Binder variants against ribosomal RNA small subunit methyltransferase G

The target was ribosomal RNA small subunit methyltransferase G from Actinomycetes, possibly a single domain of it.

Target sequence: MTSPPAVAQELFGPGLARAQRYHDSLVNAGPVRGLNGPREVPVLWERHLINSALLACAPAELLPEGASVVDLGSGAGLTGIPLAIARPDLRLTLVDPLQRRITYLREIVAELGLDNVTVQRARAGDPDSLEAIGQFDVVTSRAVAPLGRLLRWSMPHVRPGGVLLAMKGRKAEDEIAALSASERRLAGELSVHELHSPDGEQHARVVVAGTRER

Starting minibinder, 65 residues: SPEEFVDELEDLVEMIRDAQEKGASKELIQELVDETMESIAMYREEYGTTYEDEVAEIEAFAASV

In silico complex, binder last:
Amino acid sequence: MTSPPAVAQELFGPGLARAQRYHDSLVNAGPVRGLNGPREVPVLWERHLINSALLACAPAELLPEGASVVDLGSGAGLTGIPLAIARPDLRLTLVDPLQRRITYLREIVAELGLDNVTVQRARAGDPDSLEAIGQFDVVTSRAVAPLGRLLRWSMPHVRPGGVLLAMKGRKAEDEIAALSASERRLAGELSVHELHSPDGEQHARVVVAGTRER
Amino acid sequence: SPEEFVDELEDLVEMIRDAQEKGASKELIQELVDETMESIAMYREEYGTTYEDEVAEIEAFAASV
């Protein structure tokens, strides 16, 4: 679907034209470059771009104005790029280990004029990843990996007082319940938040992990 | 969930098939195969033998490419 759903105007606001260009780039070049599967093309708006833009609606205690944000395992940018478009105040770093993804991310960030985005090739979880990637106010990841693995990859990159925001479906509470004791300690405080579009018609669930400092 | 992870593995299979059909470079096809095999290994570490018939079929396909 090449036309944006009505809610996209609300979520992206002045950024809607950029969001449309990003969508069209994924449709036209994504499958050919091995970035997204052909089954994903028809659902890019609803499943990916809209859902990721709902992160921009997170309350300020979770996603402060001007926050530094890393998108770990960014892929073709399906979490980080919509977020950067919807929240131009954020300082985004997109991280992925695969060169073909990094090449695309650099191209699309430049094409869209996203001055608030940096792209870095690295693999979270590698021994030198903390030095290579650093720490951030907010860590996001869309990887399908179980929550425990996401915590192990992500929490080292959460700055003291920062949070992990992990987009999850309706099984979020089950995943929290299944965590080992060591994974719970790594996460610090855990909660599930429901994010809503401004009109209240769209929502997504996010697991929040971290130790808040006031 | 294991169901969502198997869906992602199947997406990788479809990406490989699409790349073959469109005559993509051997390098790109091999990168997709390598990504698939890495993802299978991660799946098995996390979920063990859940849906192993499906996962083994995916593995056999990727290995045959």

The target site included a stretch of helix and loop from Pro31 to Glu40, the basic residues Arg100, Arg101, Arg123 and Arg149, and the nonpolar loop residues Leu98, Val144 and Pro146. The binder faced it with helices 1 and 2. All structures and binding effects here were computed, and none was measured. Each trial made one or more replacements in the current lead, the best binder up to that point.

1. E46D shortened a helix 2 glutamate that lay against target Pro146 and formed a salt bridge with Arg149. Predicted binding improved after the replacement. Asp46 kept both contacts and also packed against Arg149, so the shorter acid probably fitted this spot more closely. The variant became the current lead.

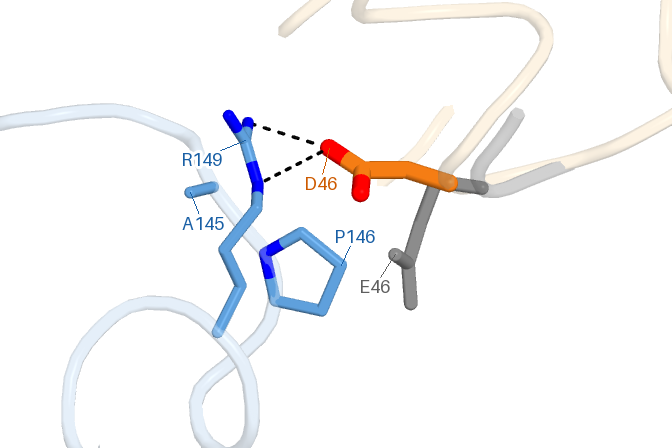
E46D beside target Ala145, Pro146 and Arg149, with the old side chain gray, the new one orange and target residues blue. Only one of the repeated predictions is pictured each time, with dashes for its possible hydrogen bonds; only those that persist from model to model count as bonds in the text.

2. E10Q removed the charge from a helix 1 glutamate that only grazed target Arg39. The replacement had no appreciable effect on modelled binding. Gln10 made no lasting contact with the target, suggesting a peripheral position. The current lead was unchanged.

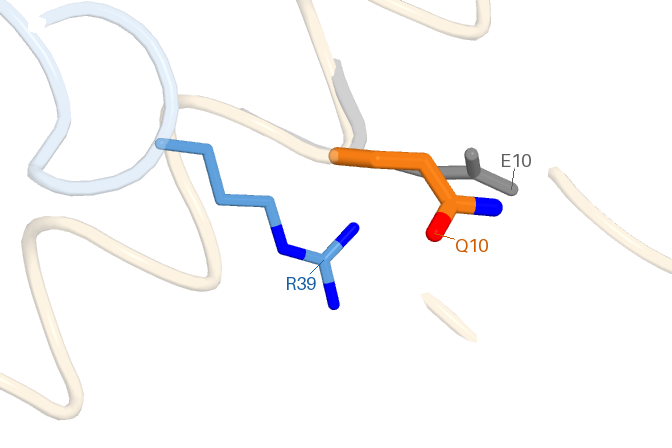
E10Q with target Arg39.

3. E8Y, M15Y and E35Y introduced three tyrosines. On helix 1, Glu8 had touched target Val144, and Met15 had lain along the target loop from Gly34 to Gly37. On helix 2, Glu35 had touched target Leu98 and paired with Arg100 and Arg101. With these replacements in place, predicted binding fell sharply. The variant could not be placed reliably on the target and was dropped. Added bulk or lost charge could have been responsible, but this trial did not separate them.

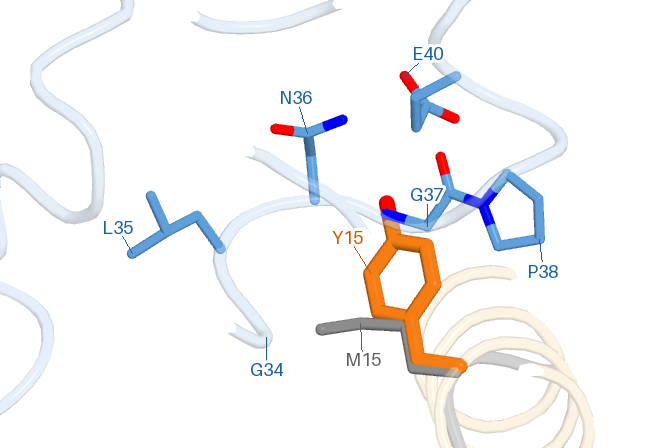
M15Y, overlaid on the earlier design's pose, with target Gly34 to Pro38 and Glu40.

4. E31M, L32K and D46P all altered helix 2. Glu31 had formed a salt bridge with target Arg100, Leu32 had brushed target Gly34 and Arg100, and Asp46 had engaged target Pro146 and Arg149. This binder was expected to bind far less avidly than the current lead. No dependable binding geometry emerged, and it was discarded. Losing two acids, placing lysine near an arginine and putting proline in a helix were all plausible causes.

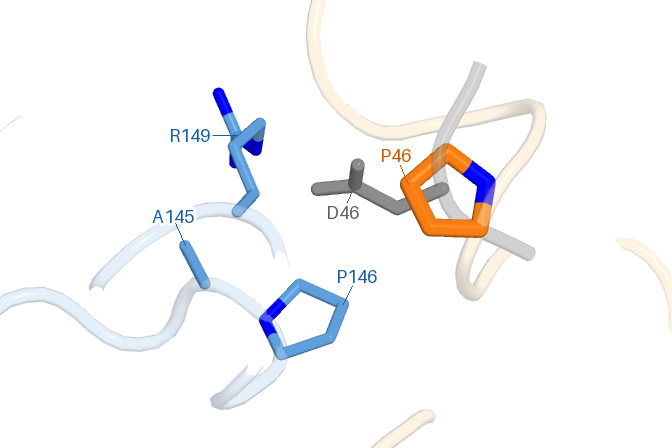
D46P, overlaid on the earlier design's pose, with target Ala145, Pro146 and Arg149.

5. E14D shortened a helix 1 glutamate that rested against target Arg39. Computed binding remained comparable. Asp14 formed a salt bridge with Arg39, which apparently added little, perhaps because exposed ion pairs compete with water. Glu14 was retained.

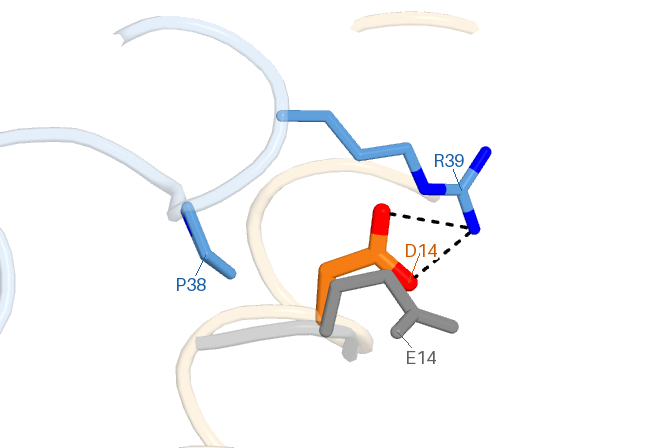
E14D with target Pro38 and Arg39.

6. E35Y, now alone, replaced the helix 2 glutamate that touched target Leu98 and bridged Arg100 and Arg101. It greatly weakened predicted binding. Tyr35 still reached Leu98, but both salt bridges were gone, suggesting that the paired arginines needed a negative charge opposite them. This replacement could by itself have accounted for the loss in trial 3, although that did not clear the other two. It was not kept.

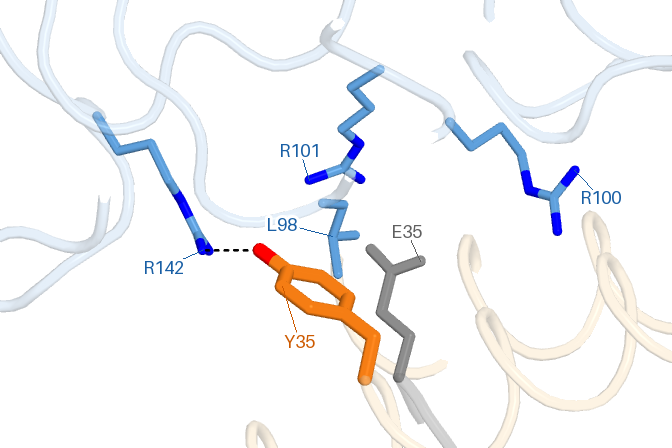
E35Y with target Leu98, Arg100, Arg101 and Arg142.

7. E8H, D11N and M42L were made together. On helix 1, Glu8 had touched target Val144, while Asp11 had hydrogen bonded to the target's Gly37 backbone and paired with Arg39, close to the like charge of Glu40. On helix 2, Met42 had contacted target Trp153. With all three in place, modelled binding rose. His8 stayed on Val144, and Asn11 traded the aspartate's contacts for packing and a hydrogen bond with Glu40. Leu42 only skimmed target Arg149, and binder Asp46 lost its packing against that arginine. Relief of the repulsion from Glu40 was a plausible explanation, though no replacement was isolated. All three entered the current lead.

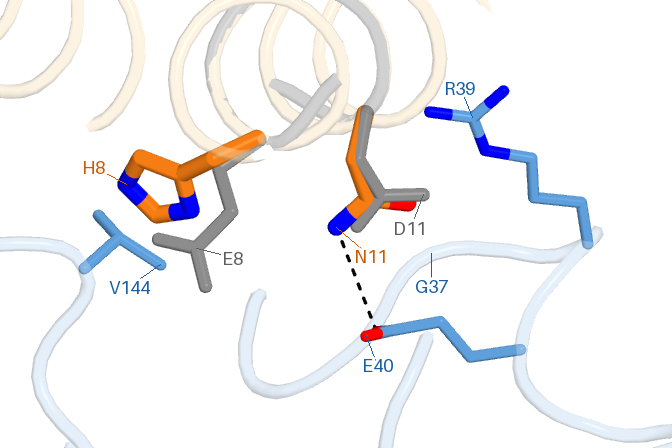
D11N and E8H with target Gly37, Arg39, Glu40 and Val144.

8. F5T, M15Y and E38W spanned both contact helices. Phe5 had leaned on target Val144, Met15 had covered target Gly34 to Gly37, and Glu38 had paired with target Arg123. The variant was predicted to bind much less avidly than the current lead. Its placement was too uncertain to assign contacts. It shared M15Y with trial 3, raising the possibility that a rigid ring fitted the loop poorly, but the loss of Phe5 could also have mattered. The set was dropped.

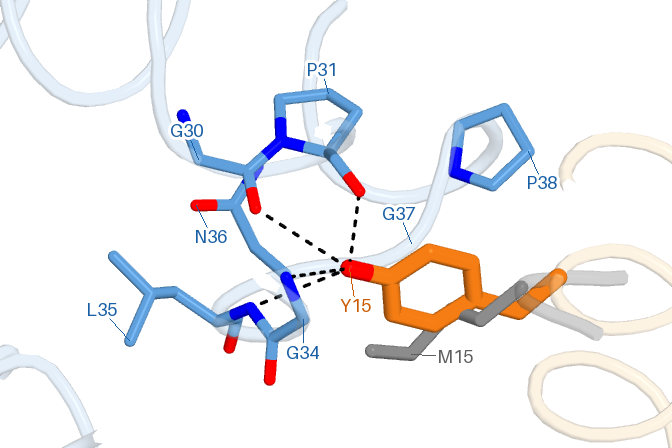
M15Y with target Gly30, Pro31 and Gly34 to Pro38.

9. M15S put a small polar residue in place of the helix 1 methionine that lay across target Gly34, Leu35, Asn36 and Gly37. Predicted binding deteriorated severely. Ser15 made only glancing contact with target Asn36, Gly37 and Pro38, and a new hydrogen bond from binder Asn11 to target Arg39 did not compensate. Methionine's long, flexible, nonpolar chain probably filled space along the loop that serine could not reach. Met15 stayed.

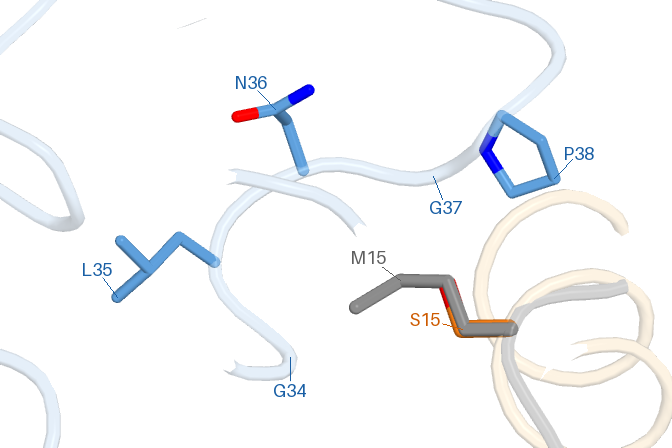
M15S with target Gly34, Leu35, Asn36, Gly37 and Pro38.

10. E14D was repeated in the newer lead, where Glu14 touched target Pro38 and formed a salt bridge with Arg39. It had essentially no effect on computed binding. Asp14 kept the salt bridge and lost the Pro38 contact, so side chain length seemed unimportant here. The current lead stood.

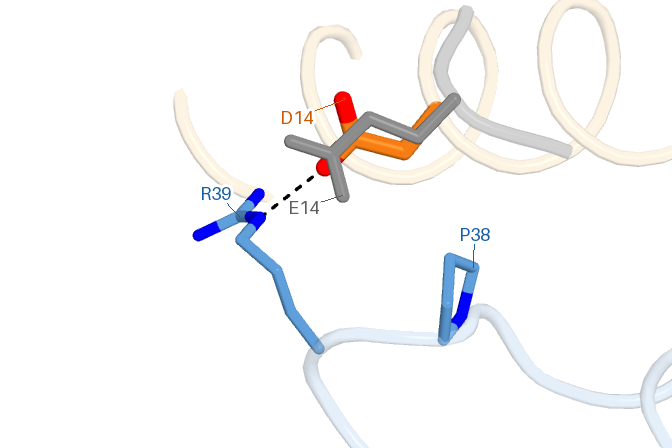
E14D beside target Pro38 and Arg39.

11. E38W, on its own, replaced the helix 2 glutamate paired with target Arg123. With tryptophan in place, predicted binding stayed level. Trp38 lay against Arg123, and binder Leu42 gained contact with target Trp153, so packing may have offset the lost salt bridge. This pointed toward F5T, M15Y or a combined effect as the cause in trial 8. Glu38 was retained.

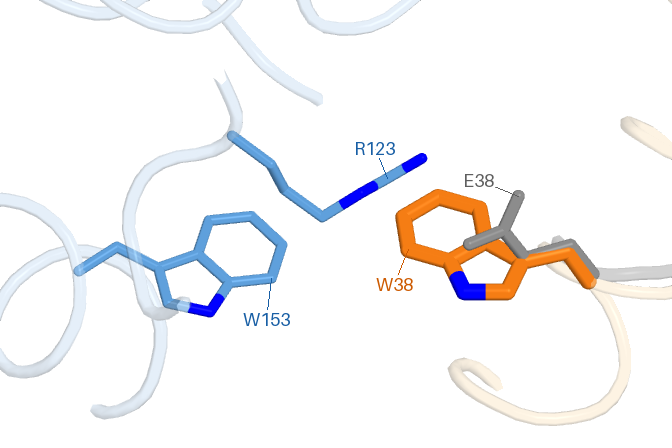
E38W with target Arg123 and Trp153.

12. N11E, E14A and L28M were combined. Asn11 had hydrogen bonded to target Glu40, Glu14 had engaged target Pro38 and Arg39, and Leu28 on helix 2 had touched target Arg33. This binder was expected to bind less avidly than the current lead. Glu11 hydrogen bonded to the target's Gly37 backbone and contacted Gly37, Arg39 and Glu40, but put a negative charge back beside Glu40. Ala14 kept only Pro38, while Met28 spread over target Val32 to Gly34. Binder Leu42 and Asp46 gained packing against target Trp153 and Arg149, respectively. Renewed repulsion may have outweighed the added contacts, although N11E was not tested alone. None was kept.

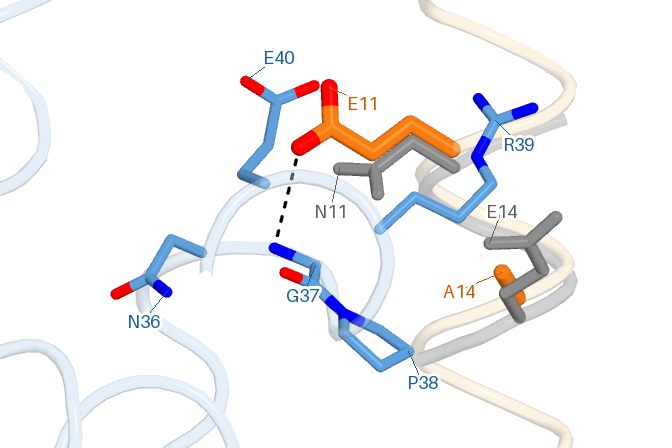
N11E and E14A with target Asn36 to Glu40.

13. D18Q exchanged a helix 1 aspartate resting on target Pro38 for a neutral amide. Modelled binding remained comparable. Gln18 made the same contact, which suggested that charge mattered little beside the proline. The current lead was unchanged.

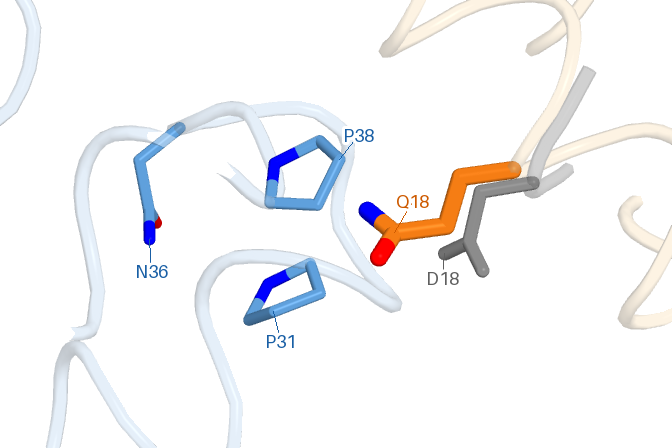
D18Q with target Pro31, Asn36 and Pro38.

14. D18Y placed an aromatic ring at the same position, where aspartate had touched only target Pro38. The replacement improved predicted binding. Tyr18 reached target Pro31 and Val32 as well as Pro38, and binder Asp46 regained its packing against target Arg149. Aromatic rings pack well against prolines, and tyrosine probably covered a nonpolar patch that neither aspartate nor glutamine had spanned. It was carried forward.

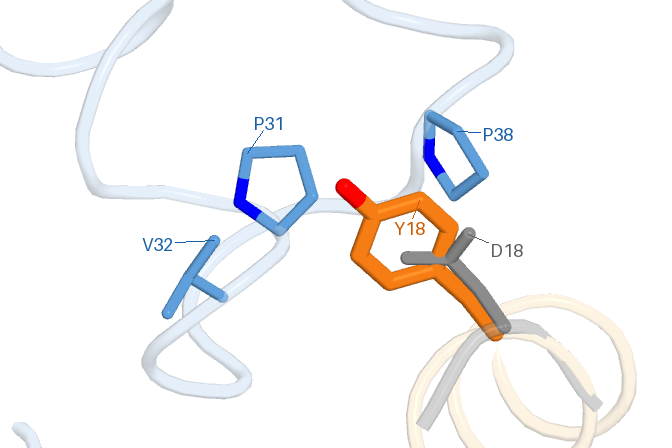
D18Y with target Pro31, Val32 and Pro38.

15. E14S removed the helix 1 glutamate that lay against target Arg39 and formed a salt bridge with it. The variant was predicted to bind about as avidly as the current lead. Ser14 scarcely reached target Gly37 and Pro38, and binder Asp46 lost its packing against target Arg149. The salt bridge from position 14 therefore seemed dispensable. The replacement was not adopted.

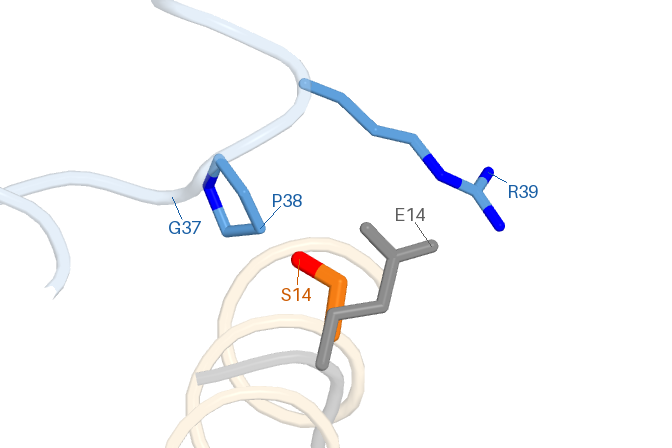
E14S with target Gly37, Pro38 and Arg39.

The best design overall came from trial 14 and carried E8H, D11N, D18Y, M42L and E46D. It was predicted to bind far better than the start, and its interface was modelled with confidence.

Final sequence: SPEEFVDHLENLVEMIRYAQEKGASKELIQELVDETMESIALYREDYGTTYEDEVAEIEAFAASV

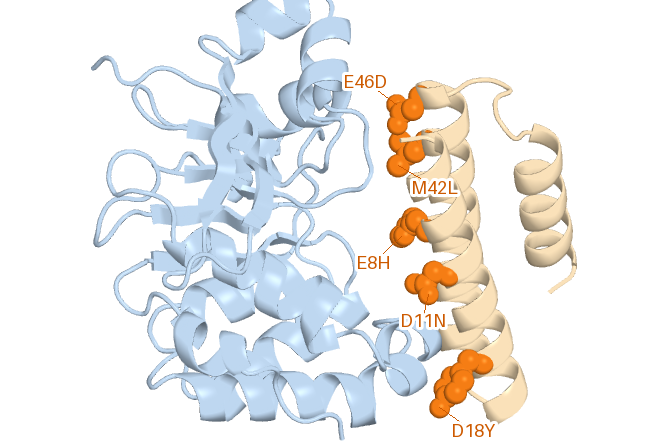
The final complex, with the target pale blue, the binder pale orange and side chains that differ from the start as orange spheres.

The predictions favored two binder anchors most clearly: methionine at 15 along the target's Gly34 to Gly37 loop, and glutamate at 35 opposite target Arg100 and Arg101. They also favored tyrosine at 18 over target Pro31, Val32 and Pro38, and a short acid at 46 beside target Arg149. A neutral amide at 11 appeared to suit target Glu40, though that evidence came only from combined replacements. Binder Phe5, His8, Leu28 and Tyr47 supplied further packing, and binder Asp7, Glu31 and Glu45 paired with target arginines, but none was tested singly. Binder positions 10, 14 and 38 tolerated the single replacements tried. The predictions argued against a small polar residue at 15, against losing the acid at 35 and, less certainly, against an acid at 11, a bulky ring at 15 or proline at 46.